Scientist: The target is a C-GCAxxG-C-C family protein from Bacillota.

Target sequence: MNAEERGELAAQYFLKGYNCAQSVAMAFADLTPLSEDEIRRASHAFGGGFGRTRGMCGALASCGLILGFLLPETGDIQADKTELYSRVQEIYRLFENTFGTTKCEKLLENVQSVKGGFAPQPRDEEYYATRPCLKIVRKTAELLSLSAE

Starting minibinder sequence: QREKFLARRAKVLQRVRDFGDEDMTRAVEKALDEAQAKVDTEDTDEAWAEARRLQILLMLQVMDAAQ

A model of the two together, with the target as the first chain:
Amino acid sequence: MNAEERGELAAQYFLKGYNCAQSVAMAFADLTPLSEDEIRRASHAFGGGFGRTRGMCGALASCGLILGFLLPETGDIQADKTELYSRVQEIYRLFENTFGTTKCEKLLENVQSVKGGFAPQPRDEEYYATRPCLKIVRKTAELLSLSAE
Amino acid sequence: QREKFLARRAKVLQRVRDFGDEDMTRAVEKALDEAQAKVDTEDTDEAWAEARRLQILLMLQVMDAAQ
Repeated sequence: MNAEERGELAAQYFLKGYNCAQSVAMAFADLTPLSEDEIRRASHAFGGGFGRTRGMCGALASCGLILGFLLPETGDIQADKTELYSRVQEIYRLFENTFGTTKCEKLLENVQSVKGGFAPQPRDEEYYATRPCLKIVRKTAELLSLSAE
Repeated sequence: QREKFLARRAKVLQRVRDFGDEDMTRAVEKALDEAQAKVDTEDTDEAWAEARRLQILLMLQVMDAAQ
């Protein structure tokens, strides 16, 4: 599955009602030892920039989650940590270059959104027309796919 | 890491040539050549990391234009 196909798959998950973090992570479930449902559950809390605190974008957080499965472990704990953090920093910089920020709050500053709330927002036409999340999800999956090559 | 770098370079070139925009192809070729020249003269982890990020960003830009 190429980068464009990963981006489309992530976009389709988002259109089904999954949050940004779930959408990116679930688009790569086939490359992990986990089921789609396990990946959905593992990524859920990263939505809304970590549970709607509007911190780091959940799509970006899910890149880190997926990288943890994709990078081979050599058994050298320090070397494995160094390699993983190097690749996480790469994706972080790619994301920042692509969208101008990594923070959910800044990515959503021109839309109506609930910070700190618990209730889900409706997934209507206005939600999709005013939020950049579909584009963010698609492009984040594309960059993760390219970074993983 | 040079083999992977050259493979990504080839993929970016093929993708932009398939898109068919001559101006974009020349701009992408120039950027790729500059990245190659830098890692040919600076064999450091930082130089290779920067060059890799450039290749990925160029691919994203070409994919954007084609969508």

Colleague: Every structure and effect on binding here is a computed prediction, plausible but unmeasured.

Scientist: What happens with V to A at position 16 and Q to E at position 36 of the binder?

Colleague: The pair is predicted to be tolerated, with no real gain. These positions, in helices 1 and 2, have no stable contact with the target before or after. The starting design remains the incumbent, the design each variant builds on until one outperforms it.

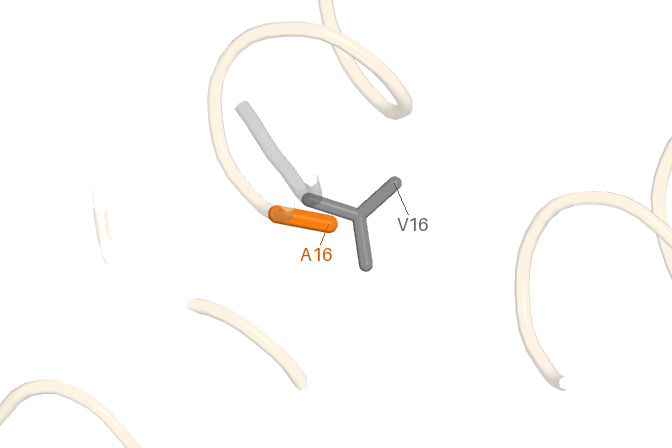
V to A at position 16, with the old side chain gray and the new one orange; target residues, blue in close-ups, are too distant to appear here. Throughout, dashed lines are the polar contacts of just the one model drawn; only those that persist from model to model count as bonds in the text.

Scientist: And R to H at position 52 with D to W at position 64?

Colleague: That variant underperforms in silico. In helix 3, the binder's R52 and D64 form salt bridges with target E90 and K139, respectively. The variant has no reliable placement on the target, perhaps because both charge pairs are removed.

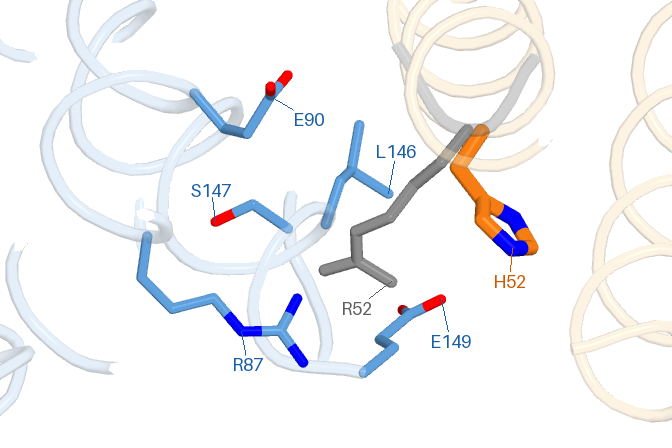
R to H at position 52, with target R87, E90 and S147.

Scientist: What about I to Q at position 56 and L to Q at position 57?

Colleague: They are predicted to be severely damaging. Binder I56 rests against target L94 and L146, and binder L57 against L94 and N97. With glutamines, no dependable binding arrangement emerges. Polar amides are probably poor partners for that leucine surface.

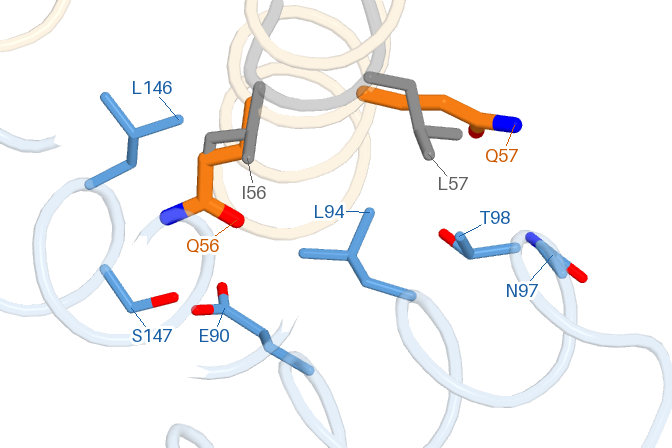
I to Q at position 56 and L to Q at position 57, with target L94, N97 and L146.

Scientist: Suppose the only mutation is R to Y at position 53.

Colleague: It outperforms the incumbent in silico and is carried forward. This helix 3 arginine lay against target R93, positive beside positive. Tyrosine keeps that contact and also reaches target L94, plausibly trading repulsion for aromatic packing. Nearby, binder E50 gains a salt bridge with target R93 and binder R52 settles against target R87, while binder L57 leaves target N97.

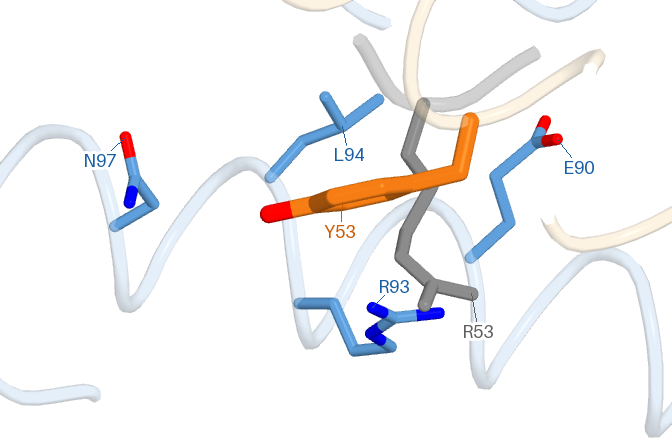
R to Y at position 53, with target E90, R93, L94 and N97.

Scientist: How do I to Q at position 56 and M to N at position 63 fare?

Colleague: They underperform badly in silico, leaving the binder's placement uncertain. Binder I56 covered target L94 and L146, and binder M63 lay along target E4 and E142. Lost nonpolar packing is a likely cause, though the two effects can't be separated.

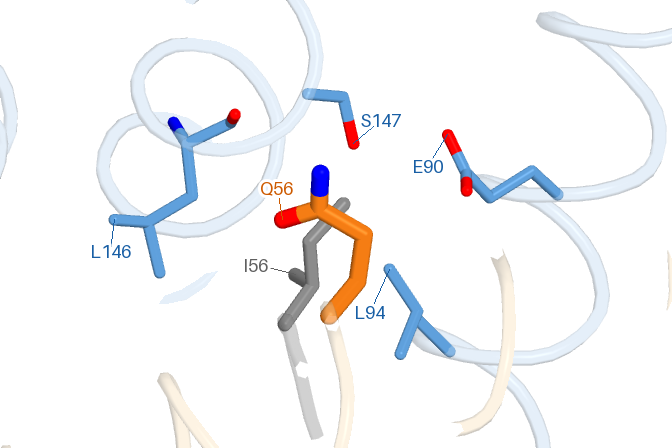
I to Q at position 56, with target L94 and L146.

Scientist: Then L to V at position 60 with A to E at position 65?

Colleague: Those helix 3 mutations are predicted to be tolerated, and the incumbent stays. Binder L60 touches target E142, L143 and L146, whereas valine reaches only L143, so the leucine's extra reach seems dispensable. Position 65 makes no lasting contact either way.

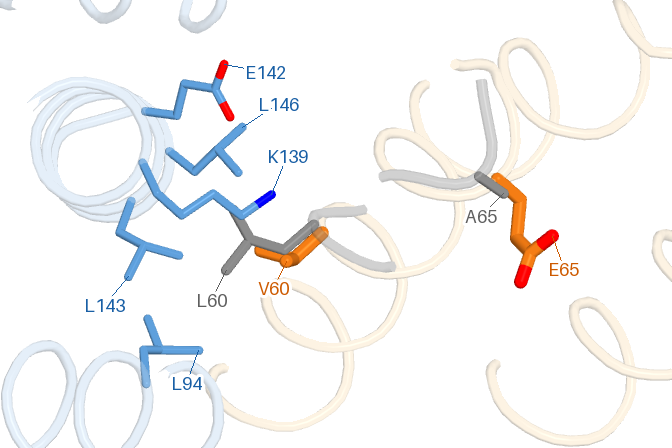
L to V at position 60 and A to E at position 65, with target E142, L143 and L146.

Scientist: What of R to T at position 52 and I to M at position 56?

Colleague: The prediction is that they are damaging. Binder R52 pairs with target E90 and hydrogen-bonds to the backbone of target S147, but threonine only grazes E90. Methionine keeps the contacts with target L94 and L146 and adds S147, so I suspect the missing arginine.

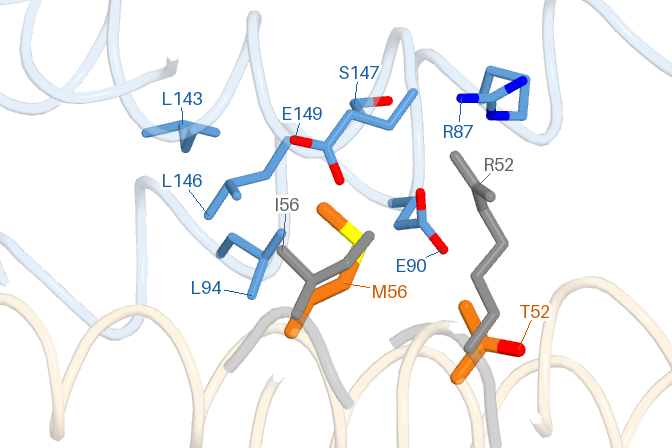
R to T at position 52 and I to M at position 56, with target E90, L94, L146 and S147.

Scientist: And L to V at position 60 with Q to N at position 67?

Colleague: This variant is about level with the incumbent in silico and isn't kept. Valine again touches only target L143. The binder's terminal Q67 merely brushed target K139, so asparagine has little contact to lose.

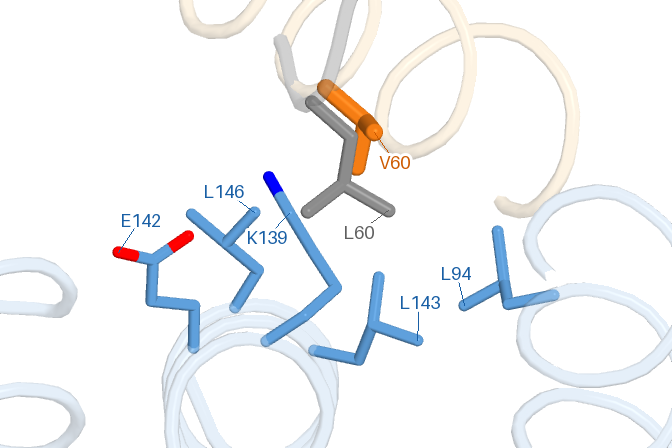
L to V at position 60, with target E142, L143 and L146.

Scientist: How about A to H at position 49 and E to Y at position 50?

Colleague: Together they underperform in silico. In helix 3, histidine gains a hydrogen bond to target S86, but tyrosine gives up the salt bridge to target R93 and finds no steady partner. The charge pair may be worth more than the new bond.

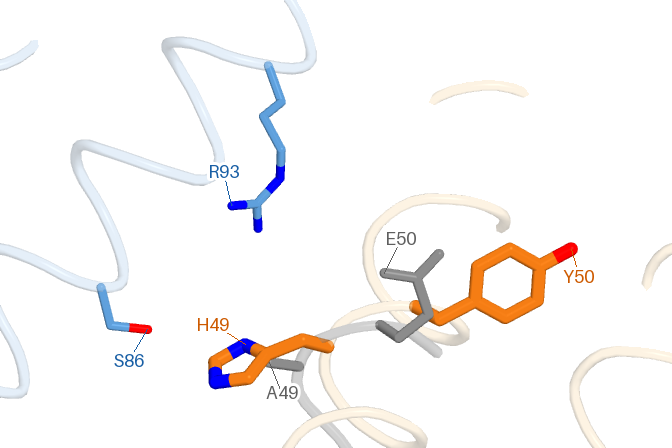
A to H at position 49 and E to Y at position 50, with target S86 and R93.

Scientist: What comes of A to R at position 7 and L to S at position 60?

Colleague: They are predicted to be advantageous, and both join the incumbent. Serine exchanges leucine's packing for hydrogen bonds to target K139, through both side chain and backbone. Binder L57 regains target N97, and binder M63 reaches target L146. Position 7, in helix 1, has no stable contact before or after, so serine is the likelier contributor, although it isn't isolated.

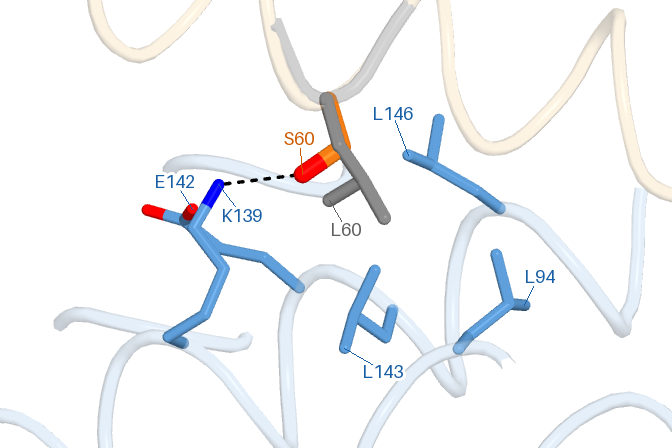
L to S at position 60, with target K139, E142, L143 and L146.

Scientist: Now A to E at position 49 with S to V at position 60?

Colleague: That combination underperforms in silico. Glutamate hydrogen-bonds to target S86, but valine loses the bonds to target K139 and only skims the surface. Binder L57 also comes away from target L94 and N97.

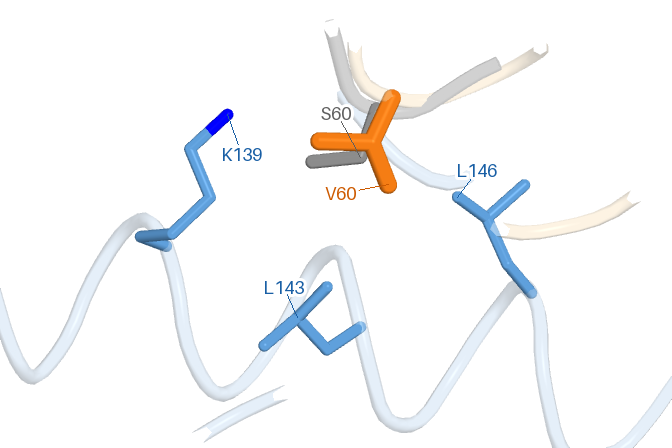
S to V at position 60, with target K139, L143 and L146.

Scientist: And E to A at position 50 with S to V at position 60?

Colleague: These are predicted to be damaging. Alanine can't form the salt bridge to target R93, and valine drops the hydrogen bonds to target K139. Either loss could account for the result.

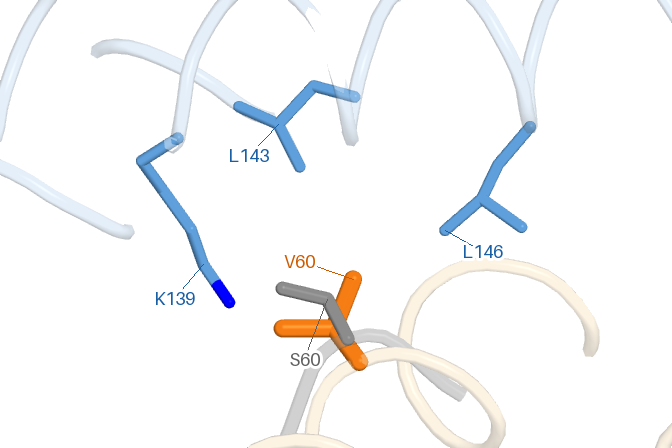
S to V at position 60, beside target K139, L143 and L146.

Scientist: What do R to T at position 52 and I to M at position 56 do on this incumbent?

Colleague: They underperform in silico here too. Methionine touches the same target residues as isoleucine, L94, L146 and S147, while threonine loses the links to target E90 and S147. That again suggests position 52 needs arginine's length and charge.

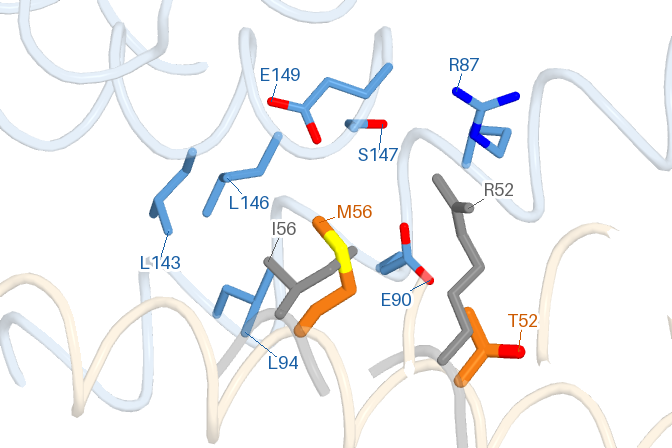
R to T at position 52 and I to M at position 56, with target E90, L94, L146 and S147.

Scientist: What about K to R at position 4 and V to L at position 12?

Colleague: This helix 1 variant outperforms the incumbent in silico and replaces it. Lysine had no steady partner, whereas arginine hydrogen-bonds to the backbone of target E149. Binder R8 also gains a bond to the backbone of target S147. Arginine's broad, donor-rich tip may suit the carbonyls at the target's C-terminus. Position 12 makes no stable target contact, though an indirect contribution is possible.

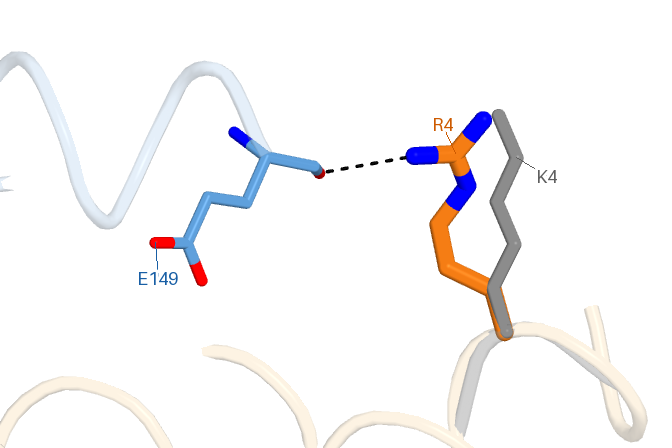
K to R at position 4, with target E149.

Scientist: Then A to L at position 47 with S to V at position 60?

Colleague: The pair is predicted to be highly damaging. The hydrogen bonds to target K139 disappear, binder L57 loses target N97, and binder R4 ends up near the like-charged target R87. Position 47 has no lasting target contact in either form, so the contacts don't fully explain the size of the drop.

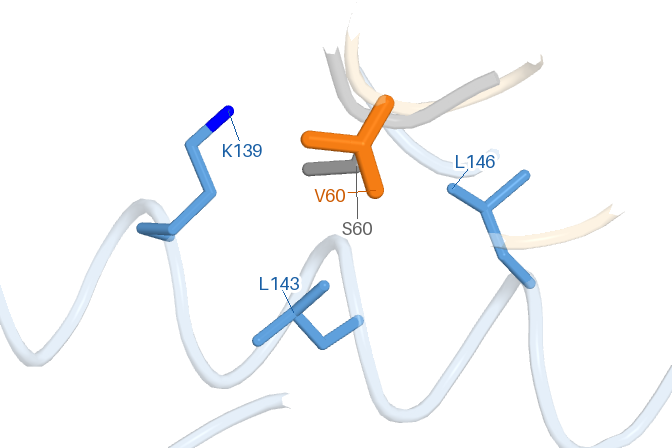
S to V at position 60, near target K139, L143 and L146.

Scientist: How do R to N at position 8 and L to F at position 57 compare?

Colleague: They underperform the incumbent in silico. Binder R8 bonds to the backbone of target L146, S147 and E149, while the shorter asparagine reaches only E149. Phenylalanine makes only glancing contact with target L94 and N97, suggesting that its ring fits less well than leucine.

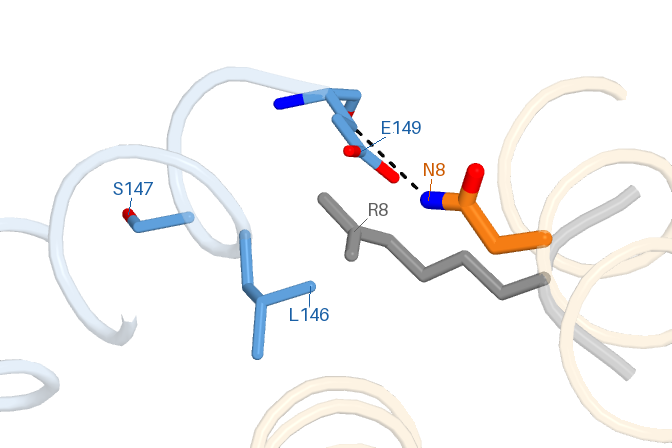
R to N at position 8, with target L146, S147 and E149.

Scientist: And M to K at position 63 alone?

Colleague: It is predicted to be strongly damaging. Methionine nestles against target E4, E142 and L146. Lysine keeps E4 and even forms a salt bridge with it, but loses the other two. Despite its acidic neighbours, this site appears to favor nonpolar packing.

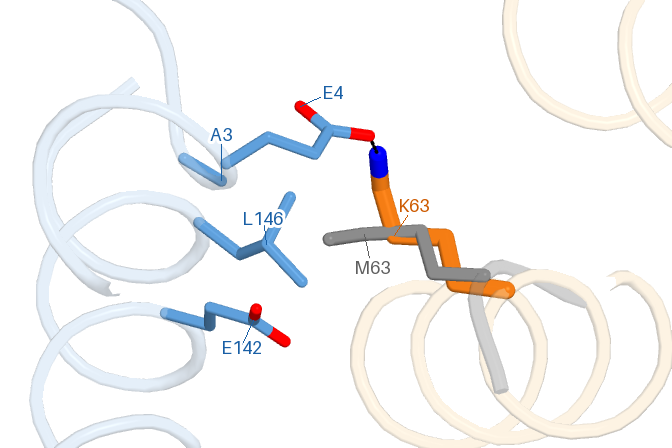
M to K at position 63, with target A3, E4, E142 and L146.

Scientist: What about R to I at position 52 with L to Q at position 57?

Colleague: That variant underperforms by a wide margin in silico. Isoleucine loses the salt bridge to target E90 and the hydrogen bonds to target S147. Glutamine bonds to target N97 but no longer covers target L94. The new bond presumably can't repay those losses.

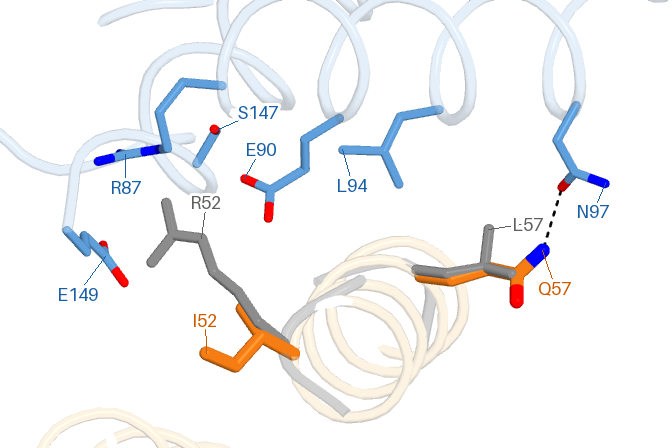
R to I at position 52 and L to Q at position 57, with target E90, L94, N97 and S147.

Scientist: Which design is best overall?

Colleague: The incumbent carrying K to R at position 4, A to R at position 7, V to L at position 12, R to Y at position 53 and L to S at position 60. It far outperforms the start in silico, with a confidently predicted interface.

Final sequence: QRERFLRRRAKLLQRVRDFGDEDMTRAVEKALDEAQAKVDTEDTDEAWAEARYLQILLMSQVMDAAQ

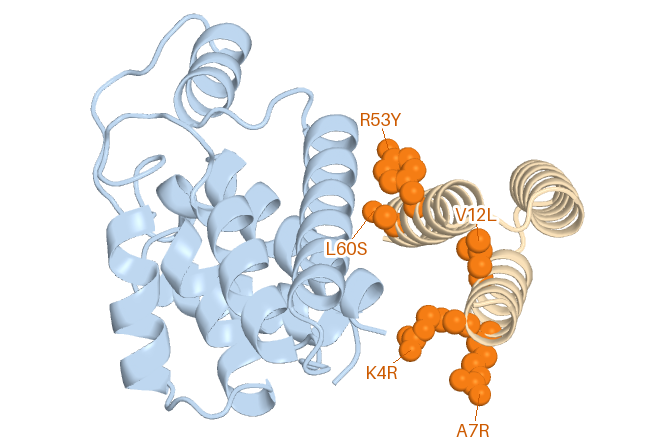
The whole final complex, with the target pale blue, the binder pale orange and side chains that differ from the start as orange spheres.

Scientist: So what does this target want from a binder?

Colleague: The predictions favor a nonpolar face on helix 3, with binder I56, L57, M59 and M63 covering the surface around target L94 and L146, though M59 is never varied. At position 53, beside target R93, they prefer tyrosine to arginine.

Around that face they favor matched polar partners: binder E50 with target R93, binder R52 with target E90 and S147, and binder S60 and D64 with target K139. From helix 1, R4 and R8 hydrogen-bond to the target's C-terminal backbone, while the unvaried K11 and R15 pair with target E149 and E4.

They argue against lysine at 63, glutamine at 56 or 57, shorter replacements for the arginines at 8 and 52, removing the charge at 50, and valine in place of serine at 60. Only tyrosine at 53 and lysine at 63 are assessed alone, so the other preferences are inferred from paired mutations and modelled contacts.